# Side-chain swaps in a nanobody against a Micrococcales metalloprotease

The target is a metalloprotease from Micrococcales, or possibly one domain of it: MKLTIIRAGGIAGIVARTELDQQALPKSAAKDFAGEVSRARLSDQPPPPPDVPRPDTQLYELNLEWTGREVTARYTDDSLPEDVRLLVAWVDSRPERVESIEL

The starting nanobody, numbered sequentially rather than by an antibody scheme: QVQLVESGGGLVQAGGSLRLSCAASGFEQRPHMTGWYRQAPGKQRELVAAINYHAQASYADFVEGRFTISRGNAKNTVYLQMNSLSVEDTAVYYCATWRRNLNSIYPNYWGQGTQVTVSS

A model of the two together, with the target as the first chain:
Amino acid sequence: MKLTIIRAGGIAGIVARTELDQQALPKSAAKDFAGEVSRARLSDQPPPPPDVPRPDTQLYELNLEWTGREVTARYTDDSLPEDVRLLVAWVDSRPERVESIEL
Amino acid sequence: QVQLVESGGGLVQAGGSLRLSCAASGFEQRPHMTGWYRQAPGKQRELVAAINYHAQASYADFVEGRFTISRGNAKNTVYLQMNSLSVEDTAVYYCATWRRNLNSIYPNYWGQGTQVTVSS
């Protein structure tokens, strides 16, 4: 199971990519990761509105991959559900995550 | 109380070089990421380069290999080596940091800026 989090926003000038592979985690953390992903219910999330967001709005795209399957969920900072926010915060706390930016 | 202080700006002729420094104080740990932004008169502030705490660097396309972001031996110093400067590089250069993570893509802390002026 691999989670990719993409963050973007007009005035920040960056696209930030965070990847976390479950196989890179210790067994206890890998179990916690699966729990956070399950609670986030990424497959149940509605698509974001088509409207152009405010210039200072942070956009999120979460891509979850496992066993030949893939789910993509998109949010704004205003539409981010609590359990998705907790998943993102949990991933951001992990030293095993891989981060990169594009300008 | 984190503070960022830029230095190394000045006047330089086209084709010349400058080395900018960003000294951070009040950090207990190395910042998660440090970036250089610039703002030319009448233009929007734009990211030039960034380096994370793993020393992985990223650059804007307009840099075209002319600039190098690096970390100094001191854990709270970041440099921007700027080579082959042109008049288009004239701007105020700002150091900025993301202290803990990229949960917000907006930097948490900013320096006051250092002026870079490239004459033809």
């Amino acid at each position: 199971m691999k989670l990719t989090i993409i963050r973007a926003g007009g005035i920040a000038g960056i696209v930030a990519r965070t990847e976390l592979d479950q196989q890179a985690l210790p067994k206890s953390a890998a179990k916690d990761f699966a729990g956070e992903v399950s609670r986030a219910r990424l497959s149940d999330q509605p698509p974001p509105p088509p409207d152009v967001p405010r210039p200072d709005t942070q956009l999120y795209e979460l891509n979850l991959e496992w066993t030949g399957r893939e789910v993509t969920a998109r949010y704004t900072d205003d539409s981010l559900p609590e359990d998705v926010r907790l998943l993102v915060a949990w991933v951001d706390s992990r030293p095993e995550r891989v981060e990169s930016i594009e300008l | 109380q984190v503070q960022l202080v830029e230095s190394g700006g000045g006047l330089v002729q086209a084709g010349g070089s400058l080395r900018l420094s960003c000294a951070a104080s009040g950090f207990e740990q190395r910042p998660h990421m440090t970036g250089w932004y610039r703002q030319a008169p009448g233009k929007q502030r734009e990211l030039v380069a960034a380096i994370n705490y793993h020393a992985q660097a990223s650059y804007a396309d307009f840099v075209e290999g002319r600039f190098t972001i690096s970390r100094g031996n001191a854990k709270n110093t970041v440099y921007l080596q700027m080579n082959s400067l042109s008049v288009e590089d004239t701007a105020v250069y700002y150091c900025a940091t993301w202290r803990r993570n990229l949960n917000s893509i907006y930097p948490n802390y900013w320096g006051q800026g250092t002026q870079v002026t490239v004459s033809s």

All structures and binding effects here are computed predictions, and none has been measured.

1. Binder Asn52, in CDR2, grazes target Glu99. In CDR3, Asn103 makes a backbone hydrogen bond to target Gln58, which Ser104 only brushes. If the binder carried N52L, N103Y and S104G, would predicted binding get stronger? Yes, it would, and this becomes the running best. Leu52 packs against target Glu99, Ser100 and Ile101, while Tyr103 keeps the backbone bond and reaches target Tyr60. Gly104 makes little contact, and binder Tyr53 gains a hydrogen bond to target Glu99. Fuller coverage of the target's strands probably helps, though no single swap can take the credit.

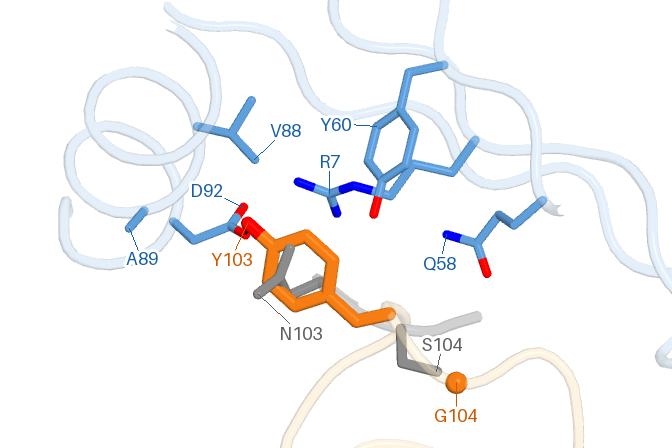
N103Y and S104G near target Gln58 and Tyr60, with old side chains gray, new ones orange and target residues blue. Dashes in these pictures mark polar contacts in a single prediction; the text follows the consensus of the predictions, so the two can differ.

2. In CDR3, Trp98 rests on target Ile14, and Leu102 skims target Arg7, Gln58 and Glu99. Would W98F with L102A be expected to mature affinity? No, predicted affinity stays flat, and neither is kept. Phe98 still covers target Ile14, and Ala102 meets target Ala89. Binder Arg100 gains salt bridges to target Asp92 and Glu99 but nears the positive target Arg7, so gains and costs may cancel.

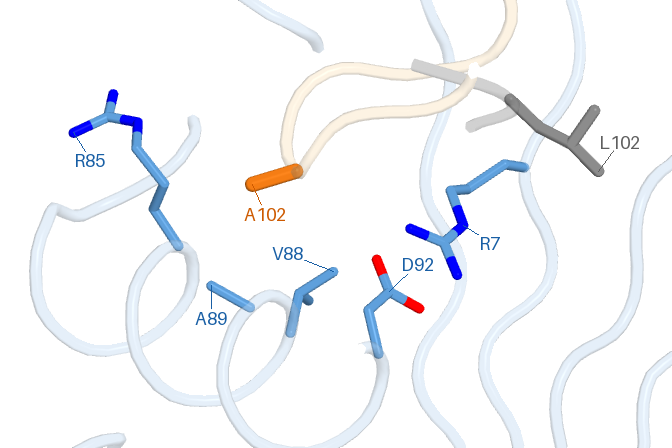
L102A near target Arg85, Val88 and Ala89, with the old binder laid onto the new pose.

3. Ser58 in CDR2 touches target Ile101 and Glu102 and hydrogen-bonds to the backbone of target Leu103. Tyr106 in CDR3 leans on target Ile11. Could S58Y with Y106N cost the binder some grip? No, the modelled grip stays as before, as does the running best. Asn106 bonds to the target backbone at Ile11 and Ala12. Tyr58 covers target Ser100 and Ile101, but Leu52 loses those same contacts, which suggests an even trade.

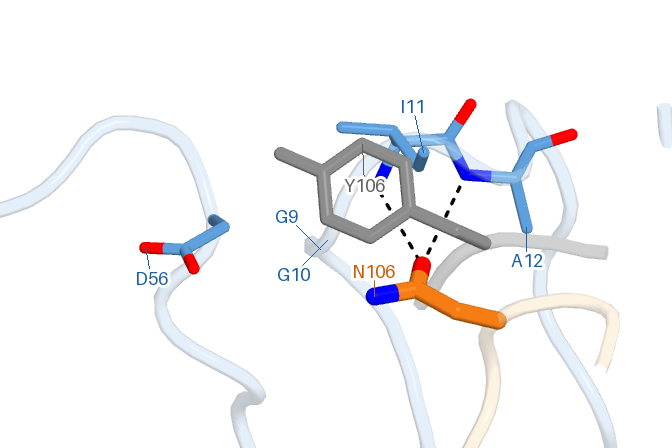
Y106N beside target Gly10, Ile11 and Ala12.

4. Binder Ser58 still lies along the target's last three residues, and Leu102 makes only glancing contacts. In which direction do S58A and L102A push binding? Upward, by prediction, and both join the running best. Ala58 gives up the hydrogen bond but packs against target Ile101, Glu102 and Leu103. Ala102 has no lasting contact, while neighbouring Tyr103 gains target Ala16 and a hydrogen bond to target Glu99. The small side chains may fit the strand's end and let CDR3 resettle.

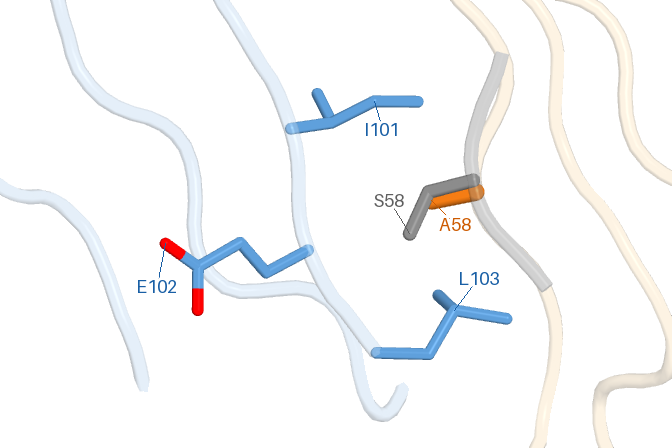
S58A beside target Ile101, Glu102 and Leu103.

5. His32 in CDR1 hydrogen-bonds to target Glu99, Leu52 covers target residues 99 to 101, and Gly104 hardly engages. What do H32R, L52M and G104Y do to the interaction? Nothing notable; it is predicted to hold, and the swaps are dropped. Arg32 forms salt bridges with target Asp92 and Glu99 but approaches target Arg7 and Arg97, whose repulsion may offset them. Met52 loses target Ser100, and Tyr104 merely takes over target Arg7 and Ala16 from Tyr103.

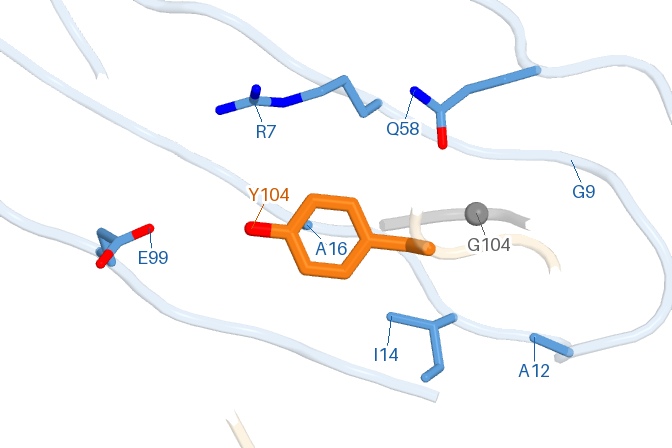
G104Y near target Arg7, Ala16 and Gln58.

6. Binder Ala58 sits against the target's last three residues, and Gly104 brushes target Gln58 and the turn around Gly10. Could A58K with G104M weaken the interaction? Yes, the pair is predicted to weaken it, so the running best stands. Lys58 loses target Glu102 despite their opposite charges. Met104 reaches target Ala16, while Tyr103 loses both that residue and target Arg7. The longer side chains seem to displace more useful packing than they supply.

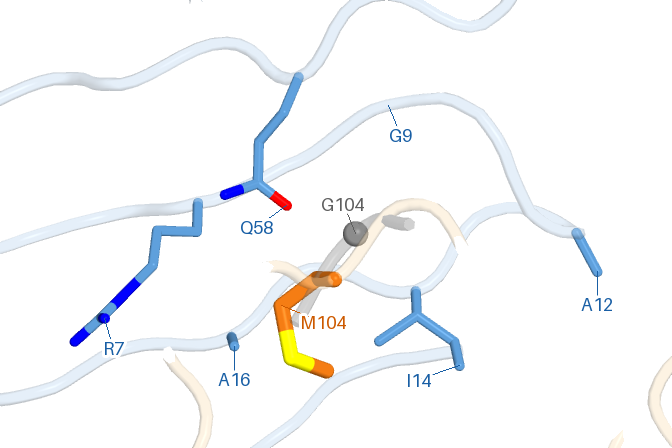
G104M near target Arg7, Ala16 and Gln58.

7. Binder His32 bonds to target Glu99. Gln56 in CDR2 touches target Ser100 and bonds to the backbone of target Ile101, while Ile105 in CDR3 grazes target Ala12 and Gln58. With H32Y, Q56H and I105L, would binding get stronger? No, it is expected to weaken instead, and the set is discarded. Tyr32 and Leu105 reproduce the old contacts. His56 packs against the strand without the backbone bond, a plausible cause that this round does not isolate.

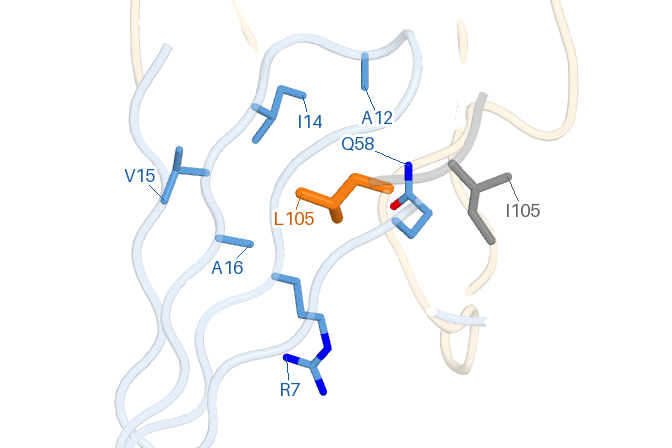
I105L near target Ala12, Ile14 and Gln58.

8. Binder Gln56 holds the target strand at Ser100 and Ile101. Tyr103 lies on target Arg7 and Ala16 and bonds to target Gln58 and Glu99. Would Q56W with Y103I count as affinity-maturing? No, predicted affinity erodes sharply, and neither is kept. The variant cannot be placed reliably on the target, so contacts offer no explanation. On chemistry alone, both swaps remove polar groups that may have anchored the binder.

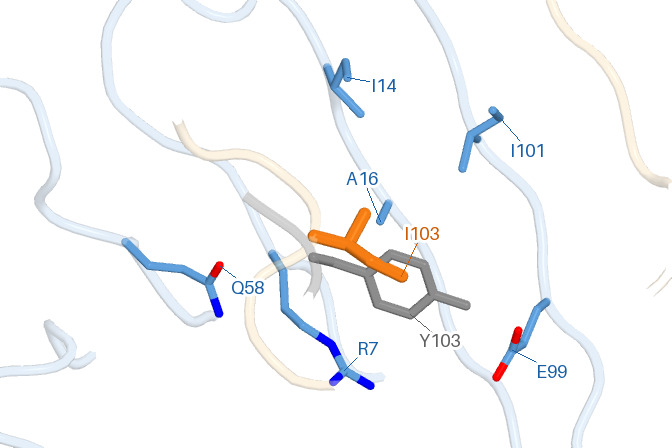
Y103I with target Arg7, Ala16, Gln58 and Glu99.

9. Arg100 in CDR3 bonds to the backbone of target Asp92 but lies near the like-charged target Arg97. Ile105 only skims target Ala12 and Gln58. Could R100L with I105L cost some grip? No, the computed grip tightens, giving a new running best. Leu100 packs against target Arg7 and Ala16. Leu105 settles on target Ala12 and Ile14 and makes a backbone bond to target Gln58. Binder Asn101 and Ala102 add backbone bonds to target Arg7 and Tyr60, respectively. Leu105 gains no contacts in round 7, so its fit may depend on the loop rearranging once Arg100 is gone.

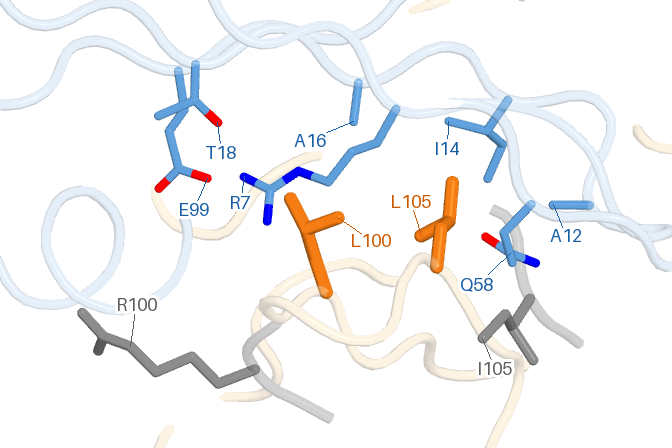
R100L and I105L among target Arg7, Ala12, Ile14, Ala16 and Gln58.

10. In CDR3, Trp98 covers target Ala12 and Ile14, Asn101 has its backbone bond to target Arg7, and Tyr106 rests on target Gln58. Which way do W98G, N101G and Y106F push binding? Steeply downward in the prediction, so the running best is unchanged. Gly98 and Phe106 have no stable contacts, Gly101 loses the bond, and framework Tyr37 loses its bond to target Ala12. Two new glycines may strip away packing and leave the loop too flexible.

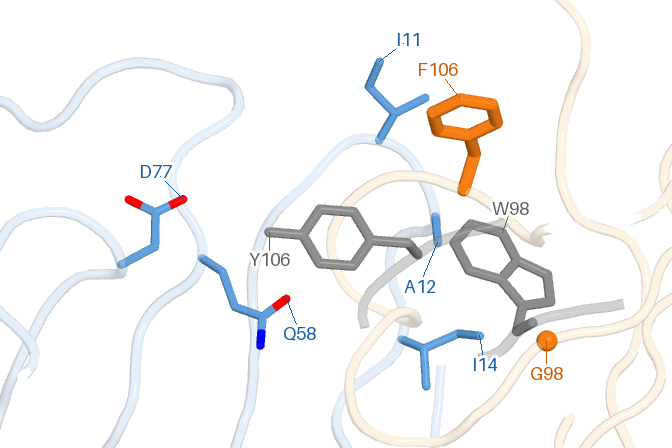
W98G and Y106F near target Ala12, Ile14 and Gln58.

11. Binder Leu52 lies across target Glu99, Ser100 and Ile101, and Leu100 across target Arg7 and Ala16. What do L52S and L100E do to the interaction? They are predicted to loosen it greatly, and both are dropped. No dependable pose emerges to show why. Losing two nonpolar contacts is a reasonable guess, and any attraction between the new glutamate and target Arg7 apparently fails to compensate.

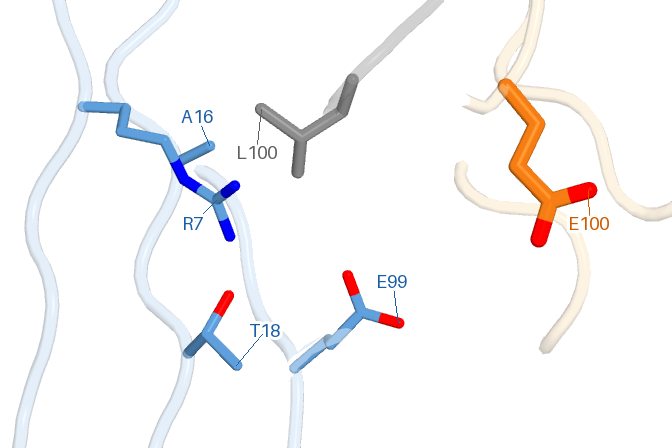
L100E near target Arg7, Ala16 and Glu99, with the variant laid onto the earlier design's pose.

12. Binder Tyr53 bonds to target Glu99, Gln56 bonds to the backbone of target Ile101, and Leu100 covers target Arg7 and Ala16. Could Y53H, Q56Y and L100H weaken the interaction? Yes, the predicted weakening is large, and none is kept. The binder shifts, His53 and Tyr56 lack the old hydrogen bonds, and His100 finds no steady partner. CDR3 also loses backbone bonds to target Arg7 and Tyr60, so the damage probably spans both loops.

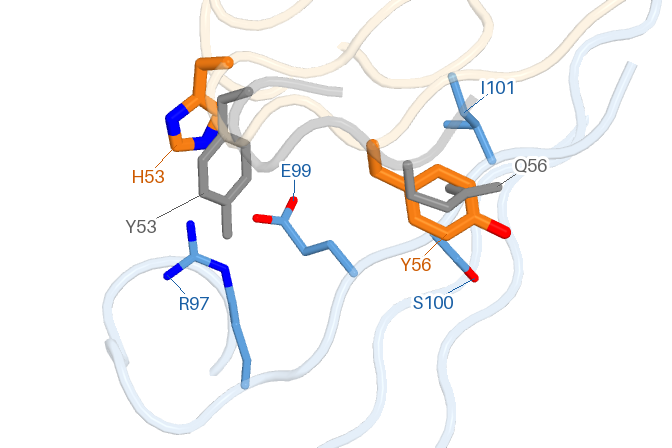
Y53H and Q56Y beside target Glu99, Ser100 and Ile101.

13. Tyr59 in CDR2 grazes target Leu103, Gly104 makes a backbone bond to target Tyr60, and Tyr106 touches target Gln58. If the binder carried Y59W, G104N and Y106Q, would binding get stronger? No, modelled binding weakens, and the running best stays. Trp59 remains peripheral, Asn104 loses the bond, and Gln106 loses contact. Leu100 also leaves target Arg7 and Ala16. Glycine may suit the loop's present shape, although an earlier design tolerates tyrosine there in round 5.

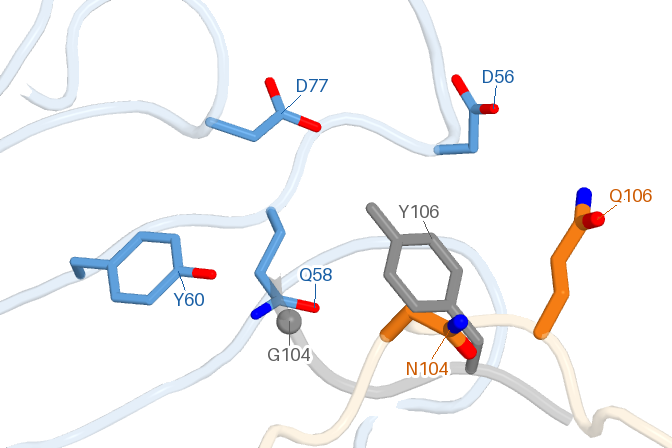
G104N and Y106Q near target Gln58 and Tyr60.

14. Trp98, at the base of CDR3, packs against target Ala12 and Ile14. Would W98V be considered an affinity-maturing swap? Yes, it matures predicted affinity and enters the running best. Val98 keeps target Ile14, while binder Tyr37 now packs against target Ala12 and binder Pro107 against target Ile11 and Ala12. This lone swap earns the credit. Valine probably lets its neighbours close in while preserving a contact that glycine loses, and phenylalanine may be too large to make that room.

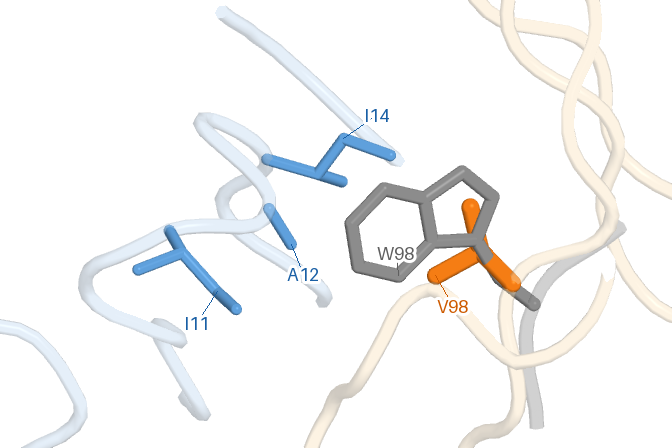
W98V beside target Ile11, Ala12 and Ile14.

15. In CDR2, Ala50 touches target Ile14, and Tyr53 hydrogen-bonds to target Glu99. Could A50L with Y53F cost the binder some grip? Yes, the predicted grip loosens severely, and the pair is rejected. Without a trustworthy pose the cause is uncertain. Leucine may crowd a space that fits alanine, and phenylalanine lacks the hydroxyl that can bond to a carboxylate.

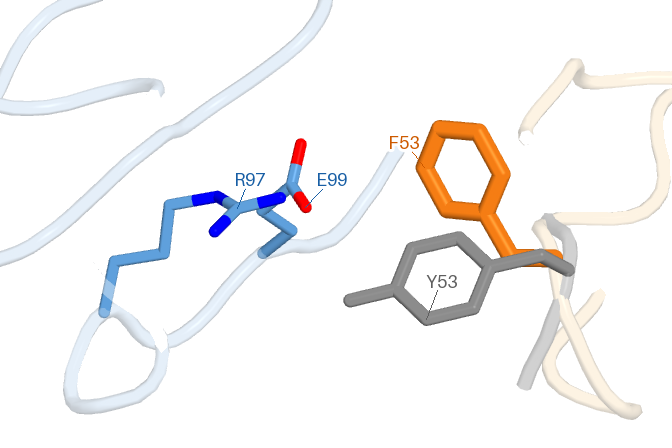
Y53F near target Arg97 and Glu99, with the variant laid onto the earlier design's pose.

16. Binder Leu100 covers target Arg7 and Ala16, and Tyr106 touches target Gln58. Tyr103 now packs against and bonds to target Arg85, with a backbone bond to target Tyr60. In which direction do L100S, Y103W and Y106S push binding? Downward, as computed, so none carries forward. Trp103 keeps the packing and backbone bond but loses the hydrogen bond to target Arg85. Both serines make little or no contact, probably because they are too short.

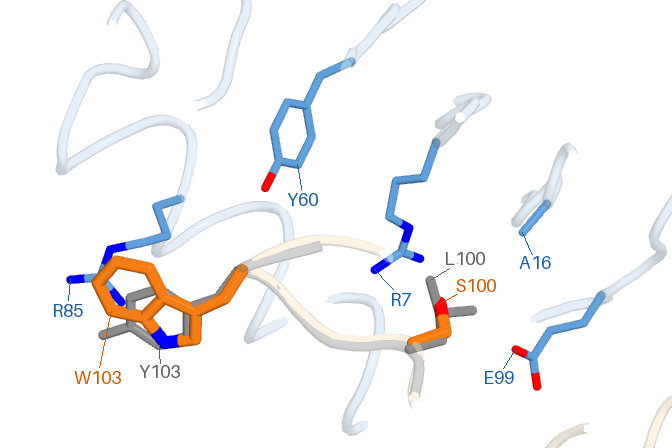
L100S and Y103W near target Arg7, Ala16, Tyr60 and Arg85.

17. His54 in CDR2 hydrogen-bonds to the backbone of target Glu99. What does H54R do to the interaction? Nothing notable; the modelled interaction holds, and His54 stays. Arg54 gives up the bond and only brushes target Pro95, suggesting that this bond contributes little.

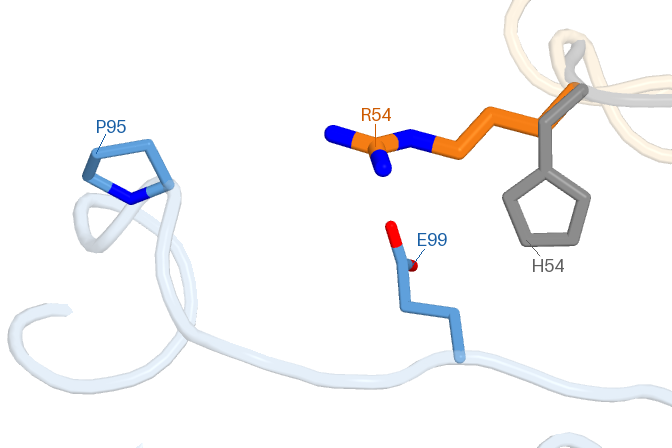
H54R near target Pro95 and Glu99.

The overall best is the design from round 14, which is predicted to bind far better than the start and has a confidently modelled interface. It carries N52L, S58A, W98V, R100L, L102A, N103Y, S104G and I105L.

Its sequence: QVQLVESGGGLVQAGGSLRLSCAASGFEQRPHMTGWYRQAPGKQRELVAAILYHAQAAYADFVEGRFTISRGNAKNTVYLQMNSLSVEDTAVYYCATVRLNAYGLYPNYWGQGTQVTVSS

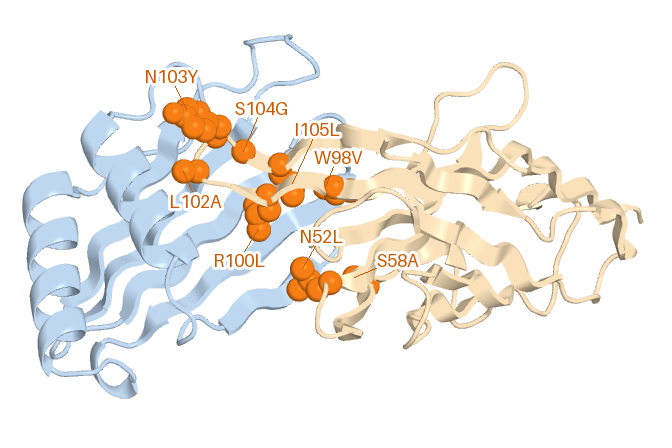
The final complex, with the target pale blue, the binder pale orange and side chains that differ from the start as orange spheres.

The predictions favor a binder that covers three parts of this target, though most positions are tested only in combination. Along target residues 99 to 103, they favor nonpolar Leu52 and small Ala58, with hydrogen bonds from His32 and Tyr53 to target Glu99 and from Gln56 to the strand's backbone. Around target Ile11 to Ile14, they favor modest aliphatic side chains at binder positions 50, 98 and 105, supported by Tyr37, Leu47 and Pro107. Across target Arg7, Ala16, Gln58, Tyr60 and the helix bearing Arg85, they favor Leu100, small Ala102 and Gly104, and tyrosines at 103 and 106, in a CDR3 held largely by backbone hydrogen bonds.

The predictions disfavor combinations that put a polar residue in place of binder Leu52 or Leu100, an aromatic ring at 56, or glycines at 98 and 101, as well as those that enlarge Ala50 or remove the hydroxyl of Tyr53. Added salt bridges to target Asp92 and Glu99 bring no predicted gain, probably because the target's own arginines lie so close.